Fitting a nanobody to a DUF3783 domain-containing protein

A surface that mixes oily and charged side chains asks a binder to cover the first without stranding the second away from water. This site, on a DUF3783 domain-containing protein from Lachnospiraceae, sets Phe69, Phe121 and Phe125 among Asp78, Lys95 and Glu117, and includes a strand whose backbone can form hydrogen bonds. All structures and binding effects described here are computed, not measured.

Target sequence: MGQTVLCFRLSKEKEQAVEIVCRKLGIRQRKVTGGEYNQKLGYLAGIAGFNKEPGASVKGALSGEMLVFSGIDSDGVDAFLAAYKQTGAAPIGLKAVLTPHNVFWSVEQLYQELMKEHVMFQKGF

Starting nanobody: EVQLVESGGGLVQAGESLRLSCAASGSLLIKAIVGWYRQPPGKQREGVAAINPDGKKTYAESVKGRFAISKANAKNTVYLQMNSLRPEDTAVYYCKVYKNGVTYWGQGTQVTVSS

Computed backbone of the complex, before any changes:
Amino acid sequence: MGQTVLCFRLSKEKEQAVEIVCRKLGIRQRKVTGGEYNQKLGYLAGIAGFNKEPGASVKGALSGEMLVFSGIDSDGVDAFLAAYKQTGAAPIGLKAVLTPHNVFWSVEQLYQELMKEHVMFQKGF
Amino acid sequence: EVQLVESGGGLVQAGESLRLSCAASGSLLIKAIVGWYRQPPGKQREGVAAINPDGKKTYAESVKGRFAISKANAKNTVYLQMNSLRPEDTAVYYCKVYKNGVTYWGQGTQVTVSS
């Protein structure tokens, strides 16, 4: 099972920090472009059984950054976050783990759900 | 690798009670916000109940006084006690954990409330 980190709309500094950490930990990094936002997350993560969706994306770009972990357990996520912090780069606010449930979601669908979660945590739900 | 597994769903009559369980792997529930969300048929997912790391519990207005969330750390499990169930509570119920800025979701369990 391959370990992958999907990067969305990261600044150059944050993208470089993720690259350093991924190289150190043996994790594959995928820099997802706006033209791919119509694709299922399982396809972008390289999970078997997912086909590329036809057509070019007509959906708007995400309004912010996001990081998605695939094939990485919670201990691995904690190790990633600790190593990322040591790079000195600013925190990435929206992060999620791919599951058998959300691998079928589009990029925009996941982003909208994480934005709901982020607002709820700020306001105590 | 990380697992959140819901159970306890099923078909019940209006006015009855049901308890949902969410079994977590590892230390996922420690220093985390844990909660329950639901997706009614044909509708968007909505929040139901949550417990903050400090133990503060929050509920959606539609379930206050009827639902109770709890966490048993020794069993690494989160519960949702659902009393006085209504047909409007029919939905897929999902366990969700927010830890270290990372969101984890369960696979969901179906709750159907018939009149």

Numbering runs sequentially along each chain, not by an antibody scheme. In the starting model, the binder's CDR3 loop lies along the target strand from Lys95 to Val97, while binder Ile33 and Tyr98 rest on target Phe121. Every mutation is in the binder, and each variant is compared with the incumbent, the best design so far.

With p.Gly101Trp in place, predicted binding falls sharply. The CDR3 glycine only grazes target Gly93 and Lys95, and the tryptophan variant has no reliable bound structure. The large ring may not fit the loop's conformation, so the starting design stays.

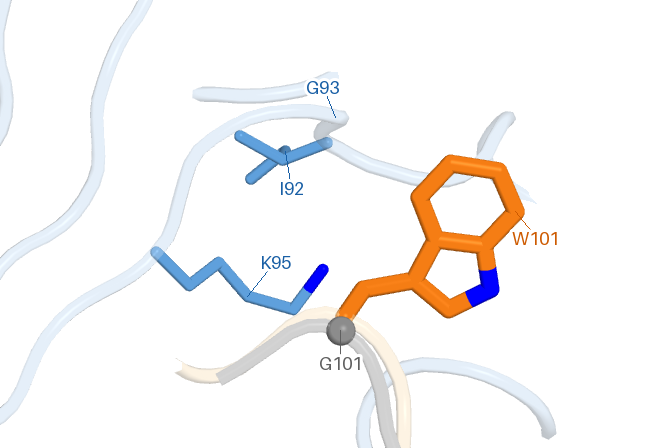
Binder p.Gly101Trp near target Ile92, Gly93 and Lys95, with the old side chain gray, the new one orange and target residues blue. The close-ups each come from a single predicted structure, whose polar contacts are dashed; the text goes by what most predictions agree on, which may be fewer bonds.

The pair p.Gly101Tyr + p.Thr103Asp appears to impair binding in the model and is dropped. Tyr101 adds nothing to the glycine's faint contacts. Asp103, also in CDR3, keeps the threonine's backbone hydrogen bonds to target Lys95 and Val97 but brings a negative charge near target Glu117. Repulsion is plausible, though either mutation could be responsible.

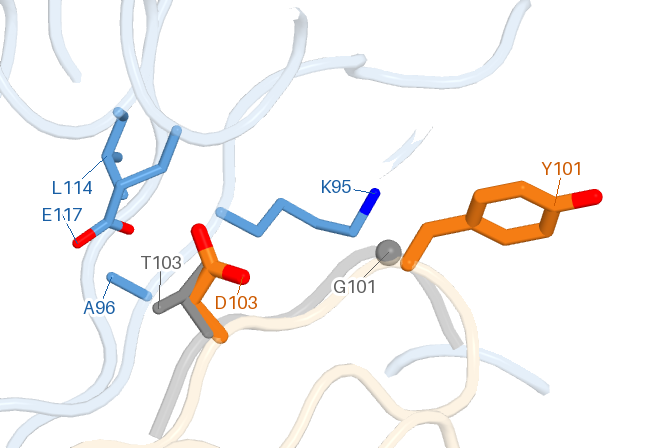
p.Gly101Tyr + p.Thr103Asp with target Lys95, Ala96, Leu114 and Glu117.

Swapped into the incumbent, p.Ile33Glu + p.Gly101Asp leaves predicted binding about the same. Glu33 in CDR1 lies against target Phe121 as isoleucine does, and Asp101 only brushes target Ile92, Gly93 and Lys95. The pair is not kept, but suggests that position 101 need not be glycine.

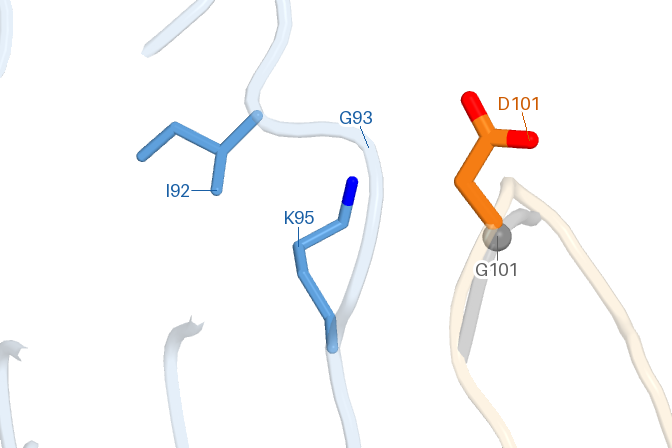
p.Gly101Asp beside target Ile92, Gly93 and Lys95.

The p.Lys57Ile + p.Thr103Asn variant is expected to bind more tightly and becomes the incumbent. Position 57 in CDR2 has no lasting target contact before or after. Asn103 retains the backbone pairing, adds a hydrogen bond to the backbone of target Lys95 and touches Ala96 as well as Leu114. A neutral amide suits an exposed strand edge, although the two mutations are not tested separately.

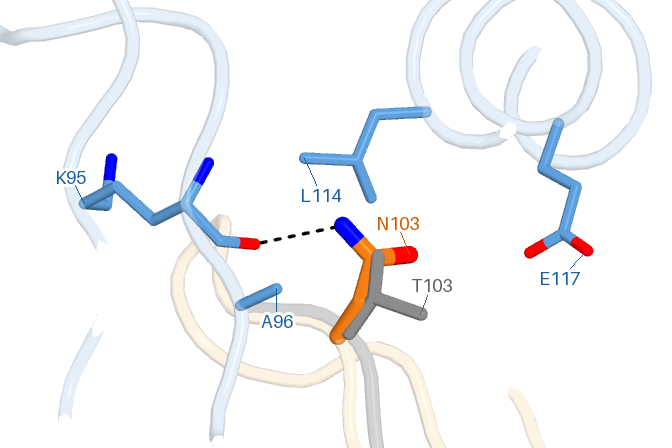
p.Thr103Asn with target Lys95, Ala96, Leu114 and Glu117.

In our calculations, p.Asn100Trp + p.Asn103Thr is predicted to weaken binding greatly and is discarded. The incumbent's Asn100 in CDR3 sits lightly against target Asp78, Leu81 and Lys95, while Asn103 holds the strand. The variant yields no dependable complex, so crowding by tryptophan is only a guess.

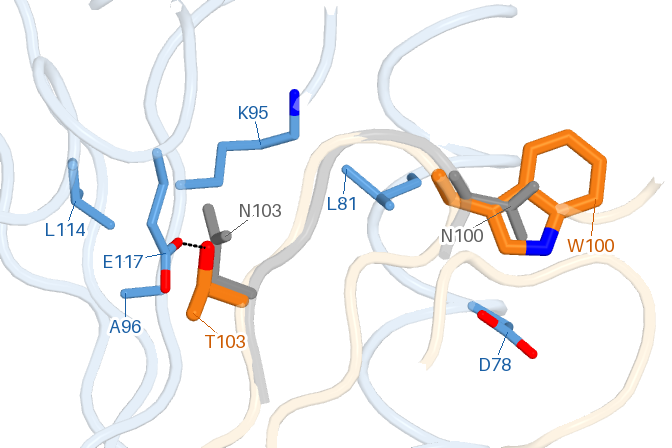
p.Asn100Trp + p.Asn103Thr near target Asp78, Leu81, Lys95 and Glu117.

With p.Ile33Tyr + p.Ile57Leu + p.Asn103Thr in place, modelled binding falls, and the incumbent stays. Tyr33 reaches beyond target Phe121 to Phe125, touching it and bonding to its backbone, while Leu57 remains off the interface. Thr103 exchanges the extra bond to target Lys95 for one to Glu117. Added contacts evidently need not add up to a better design.

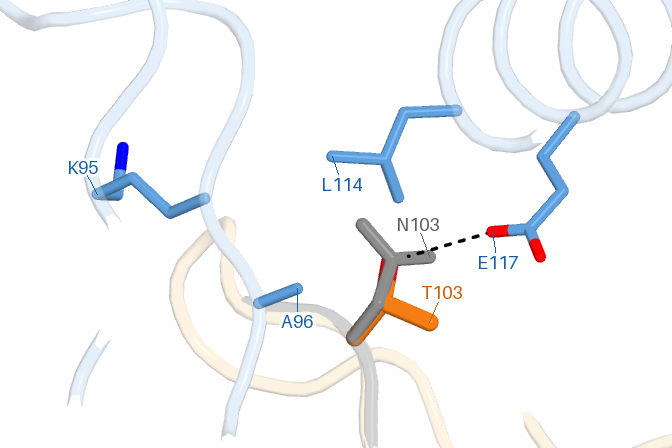
p.Asn103Thr among target Lys95, Ala96, Leu114 and Glu117.

The combination p.Ile57Leu + p.Asn100Ser + p.Asn103Thr appears to impair predicted binding and is set aside. Leu57 makes no steady contact, the shorter Ser100 no longer grazes target Asp78, and Thr103 makes the same exchange of hydrogen bonds. The binder's Gln3 also loses a bond to target Ser74, so several small losses may contribute.

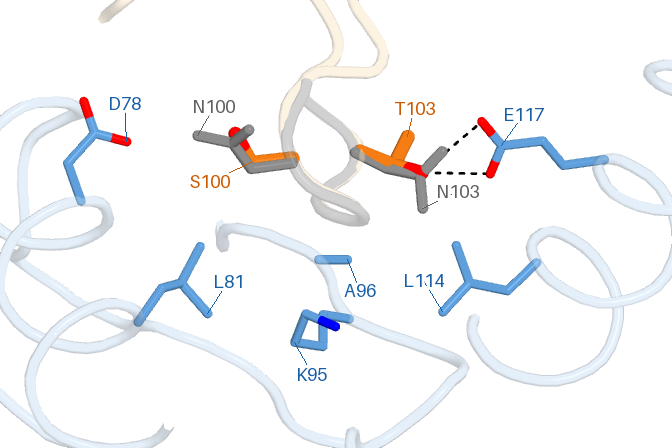
p.Asn100Ser + p.Asn103Thr near target Asp78, Leu81, Lys95 and Glu117.

Introduced into the incumbent, p.Val102Ile barely alters computed binding and is not retained. This CDR3 valine nestles against target Phe69, Val77, Lys95 and Ala96, whereas isoleucine keeps only Phe69 and Lys95. Binder Lys99 gains a salt bridge to target Asp78 as binder Lys96 loses one to Glu117, so the changes may cancel.

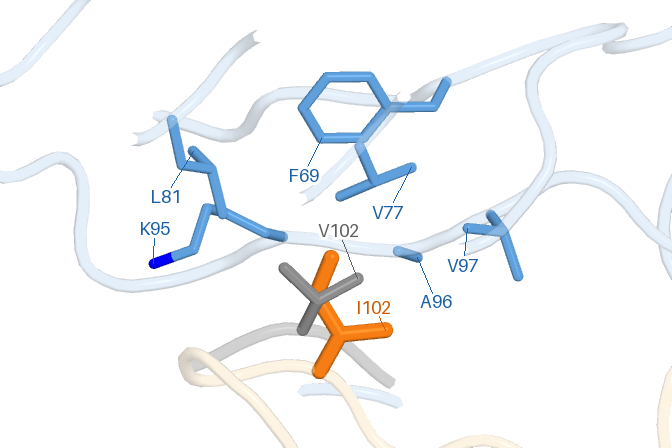
p.Val102Ile with target Phe69, Val77, Lys95, Ala96 and Val97.

The p.Ile33Tyr + p.Val34Ile + p.Asn103Thr variant is expected to bind less tightly than the incumbent, which stays. Tyr33 this time only matches the isoleucine's contact with target Phe121, and neighboring position 34 stays out of contact. Thr103 bonds to target Glu117 but gives up the extra Lys95 bond and the packing on Ala96 and Leu114, a possible source of the loss.

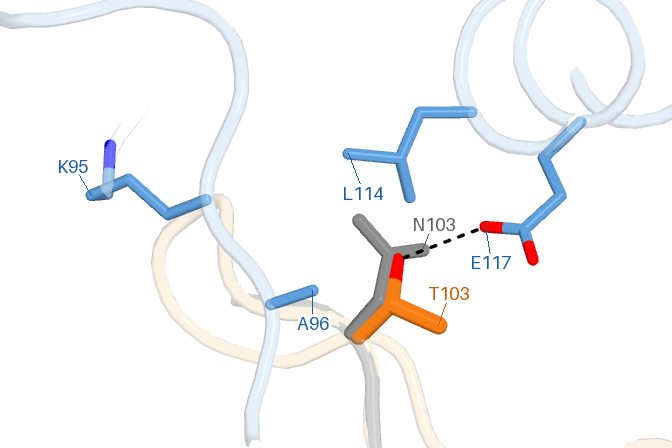
p.Asn103Thr beside target Lys95, Ala96, Leu114 and Glu117.

In the calculations, p.Ala50Arg + p.Tyr104Phe is predicted to weaken binding and goes no further. Arg50 in CDR2 extends the alanine's contact with target Phe125 to Gly124 but finds no charged partner. Phe104 in CDR3, lacking the tyrosine hydroxyl, keeps target Val97 and loses Ser74, as does binder Gln3. Either change could account for the decline.

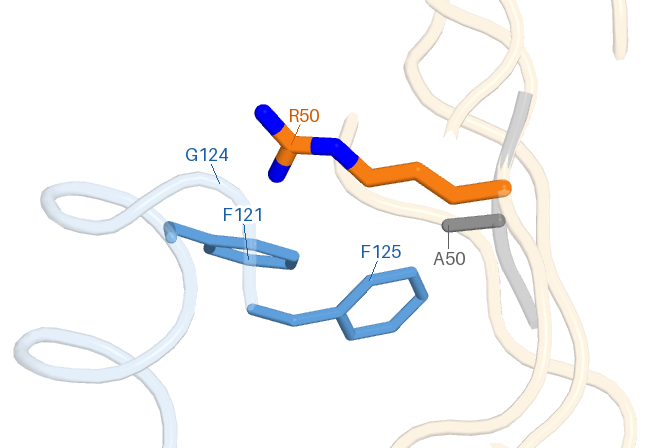
p.Ala50Arg near target Phe121, Gly124 and Phe125.

With p.Leu28His + p.Asn103Val in place, predicted binding drops, and the pair is rejected. His28 in CDR1 loses the leucine's slight touch on target Ser74. Val103 rests on target Glu117 without any of the asparagine's bonds to the strand. Valine still has a backbone able to pair, so the loss suggests that the loop has shifted.

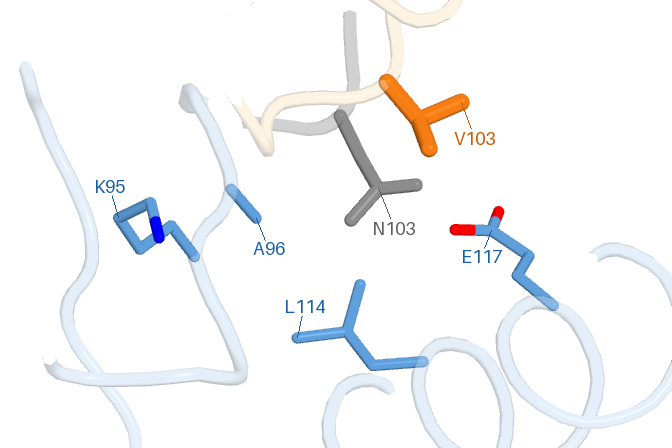
p.Asn103Val with target Lys95, Ala96, Leu114 and Glu117.

The pair p.Gly101Ala + p.Tyr104Arg appears to impair binding in the model and is not adopted. Ala101 grazes target Gly93 and Lys95 just as glycine does. Arg104 retains target Val97 but not Ser74, and binder Gln3 loses its hydrogen bonds to that serine. The cost cannot be assigned to one mutation.

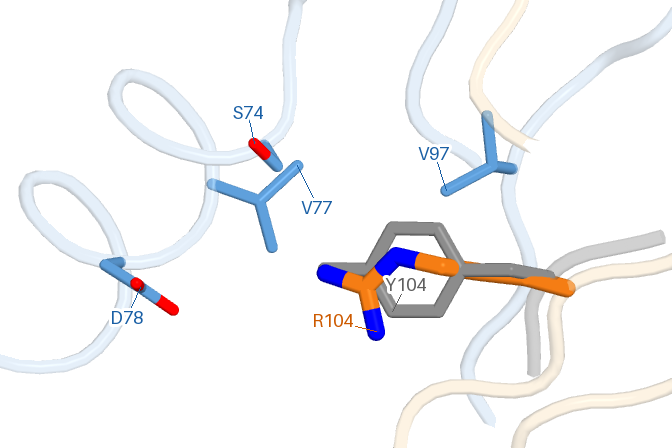
p.Tyr104Arg near target Ser74, Val77, Asp78 and Val97.

Swapped into the incumbent, p.Ala32Gly leaves predicted binding essentially unchanged. Neither residue at this CDR1 position holds a target contact. A salt bridge appears between binder Lys99 and target Asp78 without evident benefit, and the incumbent stays.

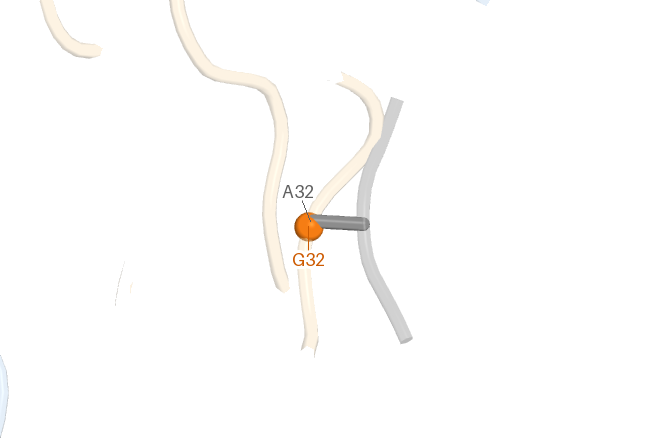
p.Ala32Gly, with no target residue close enough to be drawn.

The p.Tyr98Gly + p.Asn103Thr variant should, by prediction, bind less tightly, and it is dropped. Removing the CDR3 ring at 98 removes its contact with target Phe121, while Thr103 lacks the extra bond to Lys95. Uncovering a hydrophobic surface is probably costly, though the threonine confounds the comparison.

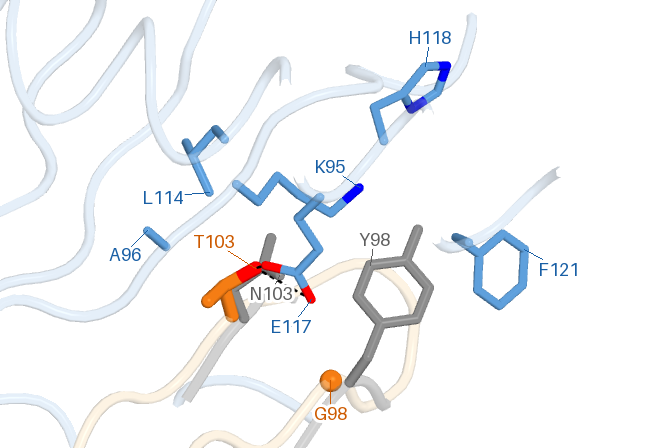
p.Tyr98Gly + p.Asn103Thr with target Lys95, Glu117, His118 and Phe121.

In our calculations, p.Ile33Arg + p.Asp54Asn + p.Val102Ile is predicted to strengthen binding, and all three carry forward. Where isoleucine meets only target Phe121, Arg33 lies along Phe121, Gly124 and Phe125 and hydrogen-bonds to the backbones of both phenylalanines. Arginine suits such a spot, with a long stem for packing and a tip that donates bonds to carbonyls. Asn54 in CDR2, like the aspartate, makes no steady contact, and Ile102 adds target Val97 to the valine's partners. Since p.Val102Ile alone is about neutral, Arg33 is a likely contributor, but it is not isolated.

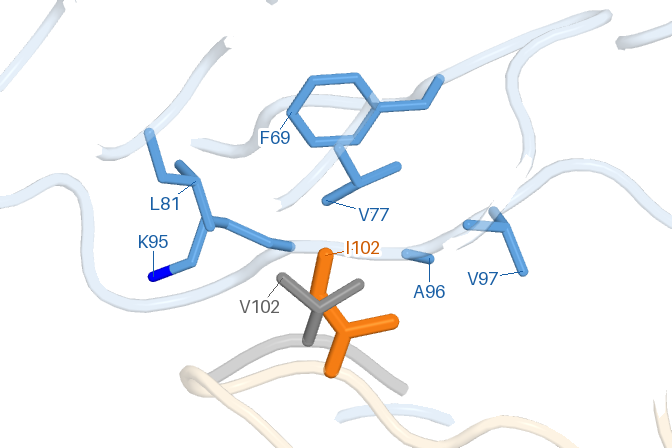
p.Val102Ile among target Phe69, Val77, Lys95, Ala96 and Val97.

With p.Ala32Gly + p.Tyr104Arg in place, predicted binding rises, giving a new incumbent. Gly32 still has no target partner, and Arg104 keeps target Ser74 but loses the tyrosine's Val97 contact. The contacts do not explain this gain. Both mutations appear earlier without benefit, so their value may depend on the surrounding sequence.

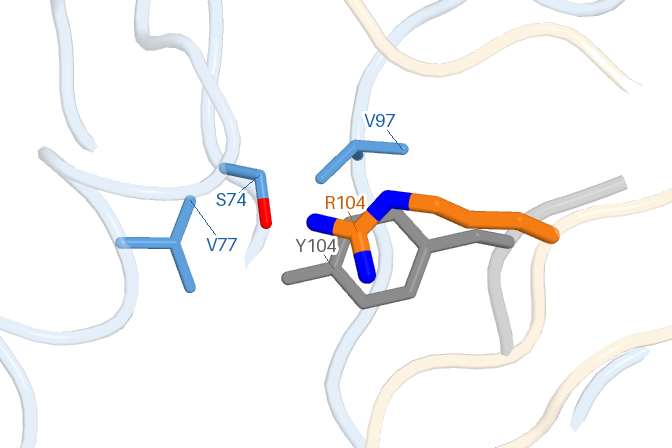
p.Tyr104Arg beside target Ser74, Val77 and Val97.

The single mutation p.Tyr98Ile appears to improve modelled binding and is kept. Isoleucine packs against target Phe121 as tyrosine does, and no new contact accounts for the gain. Together with the glycine variant, this suggests that the position needs hydrophobic bulk, and that a compact side chain fits better than a ring.

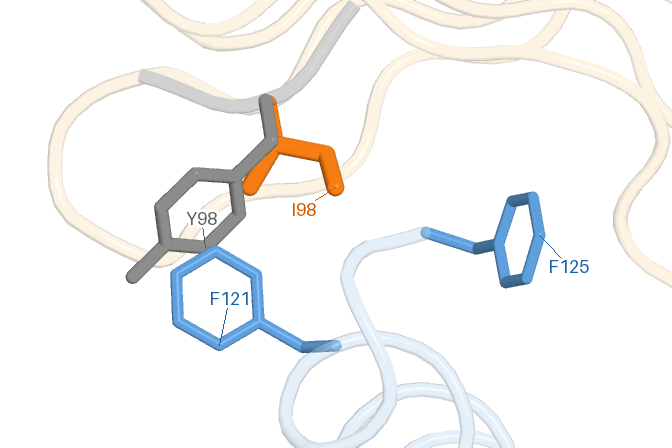
p.Tyr98Ile with target Phe121 and Phe125.

Swapped into the incumbent, p.Asn103Thr + p.Arg104Tyr severely impairs predicted binding and is rejected. By this stage Asn103 touches and hydrogen-bonds to target Glu117, and threonine does the same. Tyr104 packs on target Ser74 and Val97, which arginine only skims. Binder Trp105 loses target Met120, but the contacts hardly explain so large a fall.

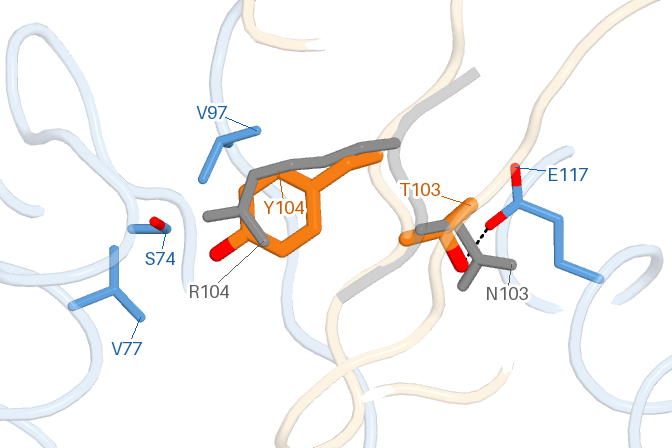
p.Asn103Thr + p.Arg104Tyr near target Ser74, Val77, Val97 and Glu117.

The best design overall carries p.Ala32Gly + p.Ile33Arg + p.Asp54Asn + p.Lys57Ile + p.Tyr98Ile + p.Val102Ile + p.Thr103Asn + p.Tyr104Arg. It is predicted to bind far better than the starting nanobody, with a confidently modelled interface.

Final nanobody: EVQLVESGGGLVQAGESLRLSCAASGSLLIKGRVGWYRQPPGKQREGVAAINPNGKITYAESVKGRFAISKANAKNTVYLQMNSLRPEDTAVYYCKVIKNGINRWGQGTQVTVSS

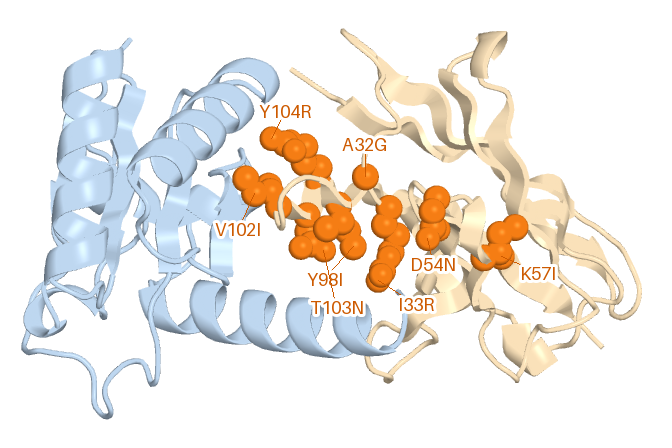
The final complex, with the target pale blue, the binder pale orange and side chains that differ from the start as orange spheres.

For this target, the predictions favor covering two hydrophobic patches and satisfying the polar groups beside them. At target Phe121 and Phe125, they favor a compact hydrophobe at binder position 98 and a long hydrogen-bond donor at 33, where arginine reaches the target's backbone. Binder Tyr37, Ala50, Thr58 and Trp105 extend this cover across target Met120, Gly124 and Phe125. At target Phe69 and Val97, a branched hydrophobe at 102 fits. Binder Lys99 and Asn100 serve target Asp78, and the neutral amide of Asn103 ends up bonded to Glu117. Arginine at 104 is favored only in the later designs, for reasons the contacts leave unclear.

The predictions argue against large rings at binder positions 100 and 101, removing the side chain at 98, and aspartate, valine or threonine at 103. Every variant that replaces Asn103 fares worse, though always alongside other mutations, and of these warnings only the one against tryptophan at 101 rests on a mutation tested alone.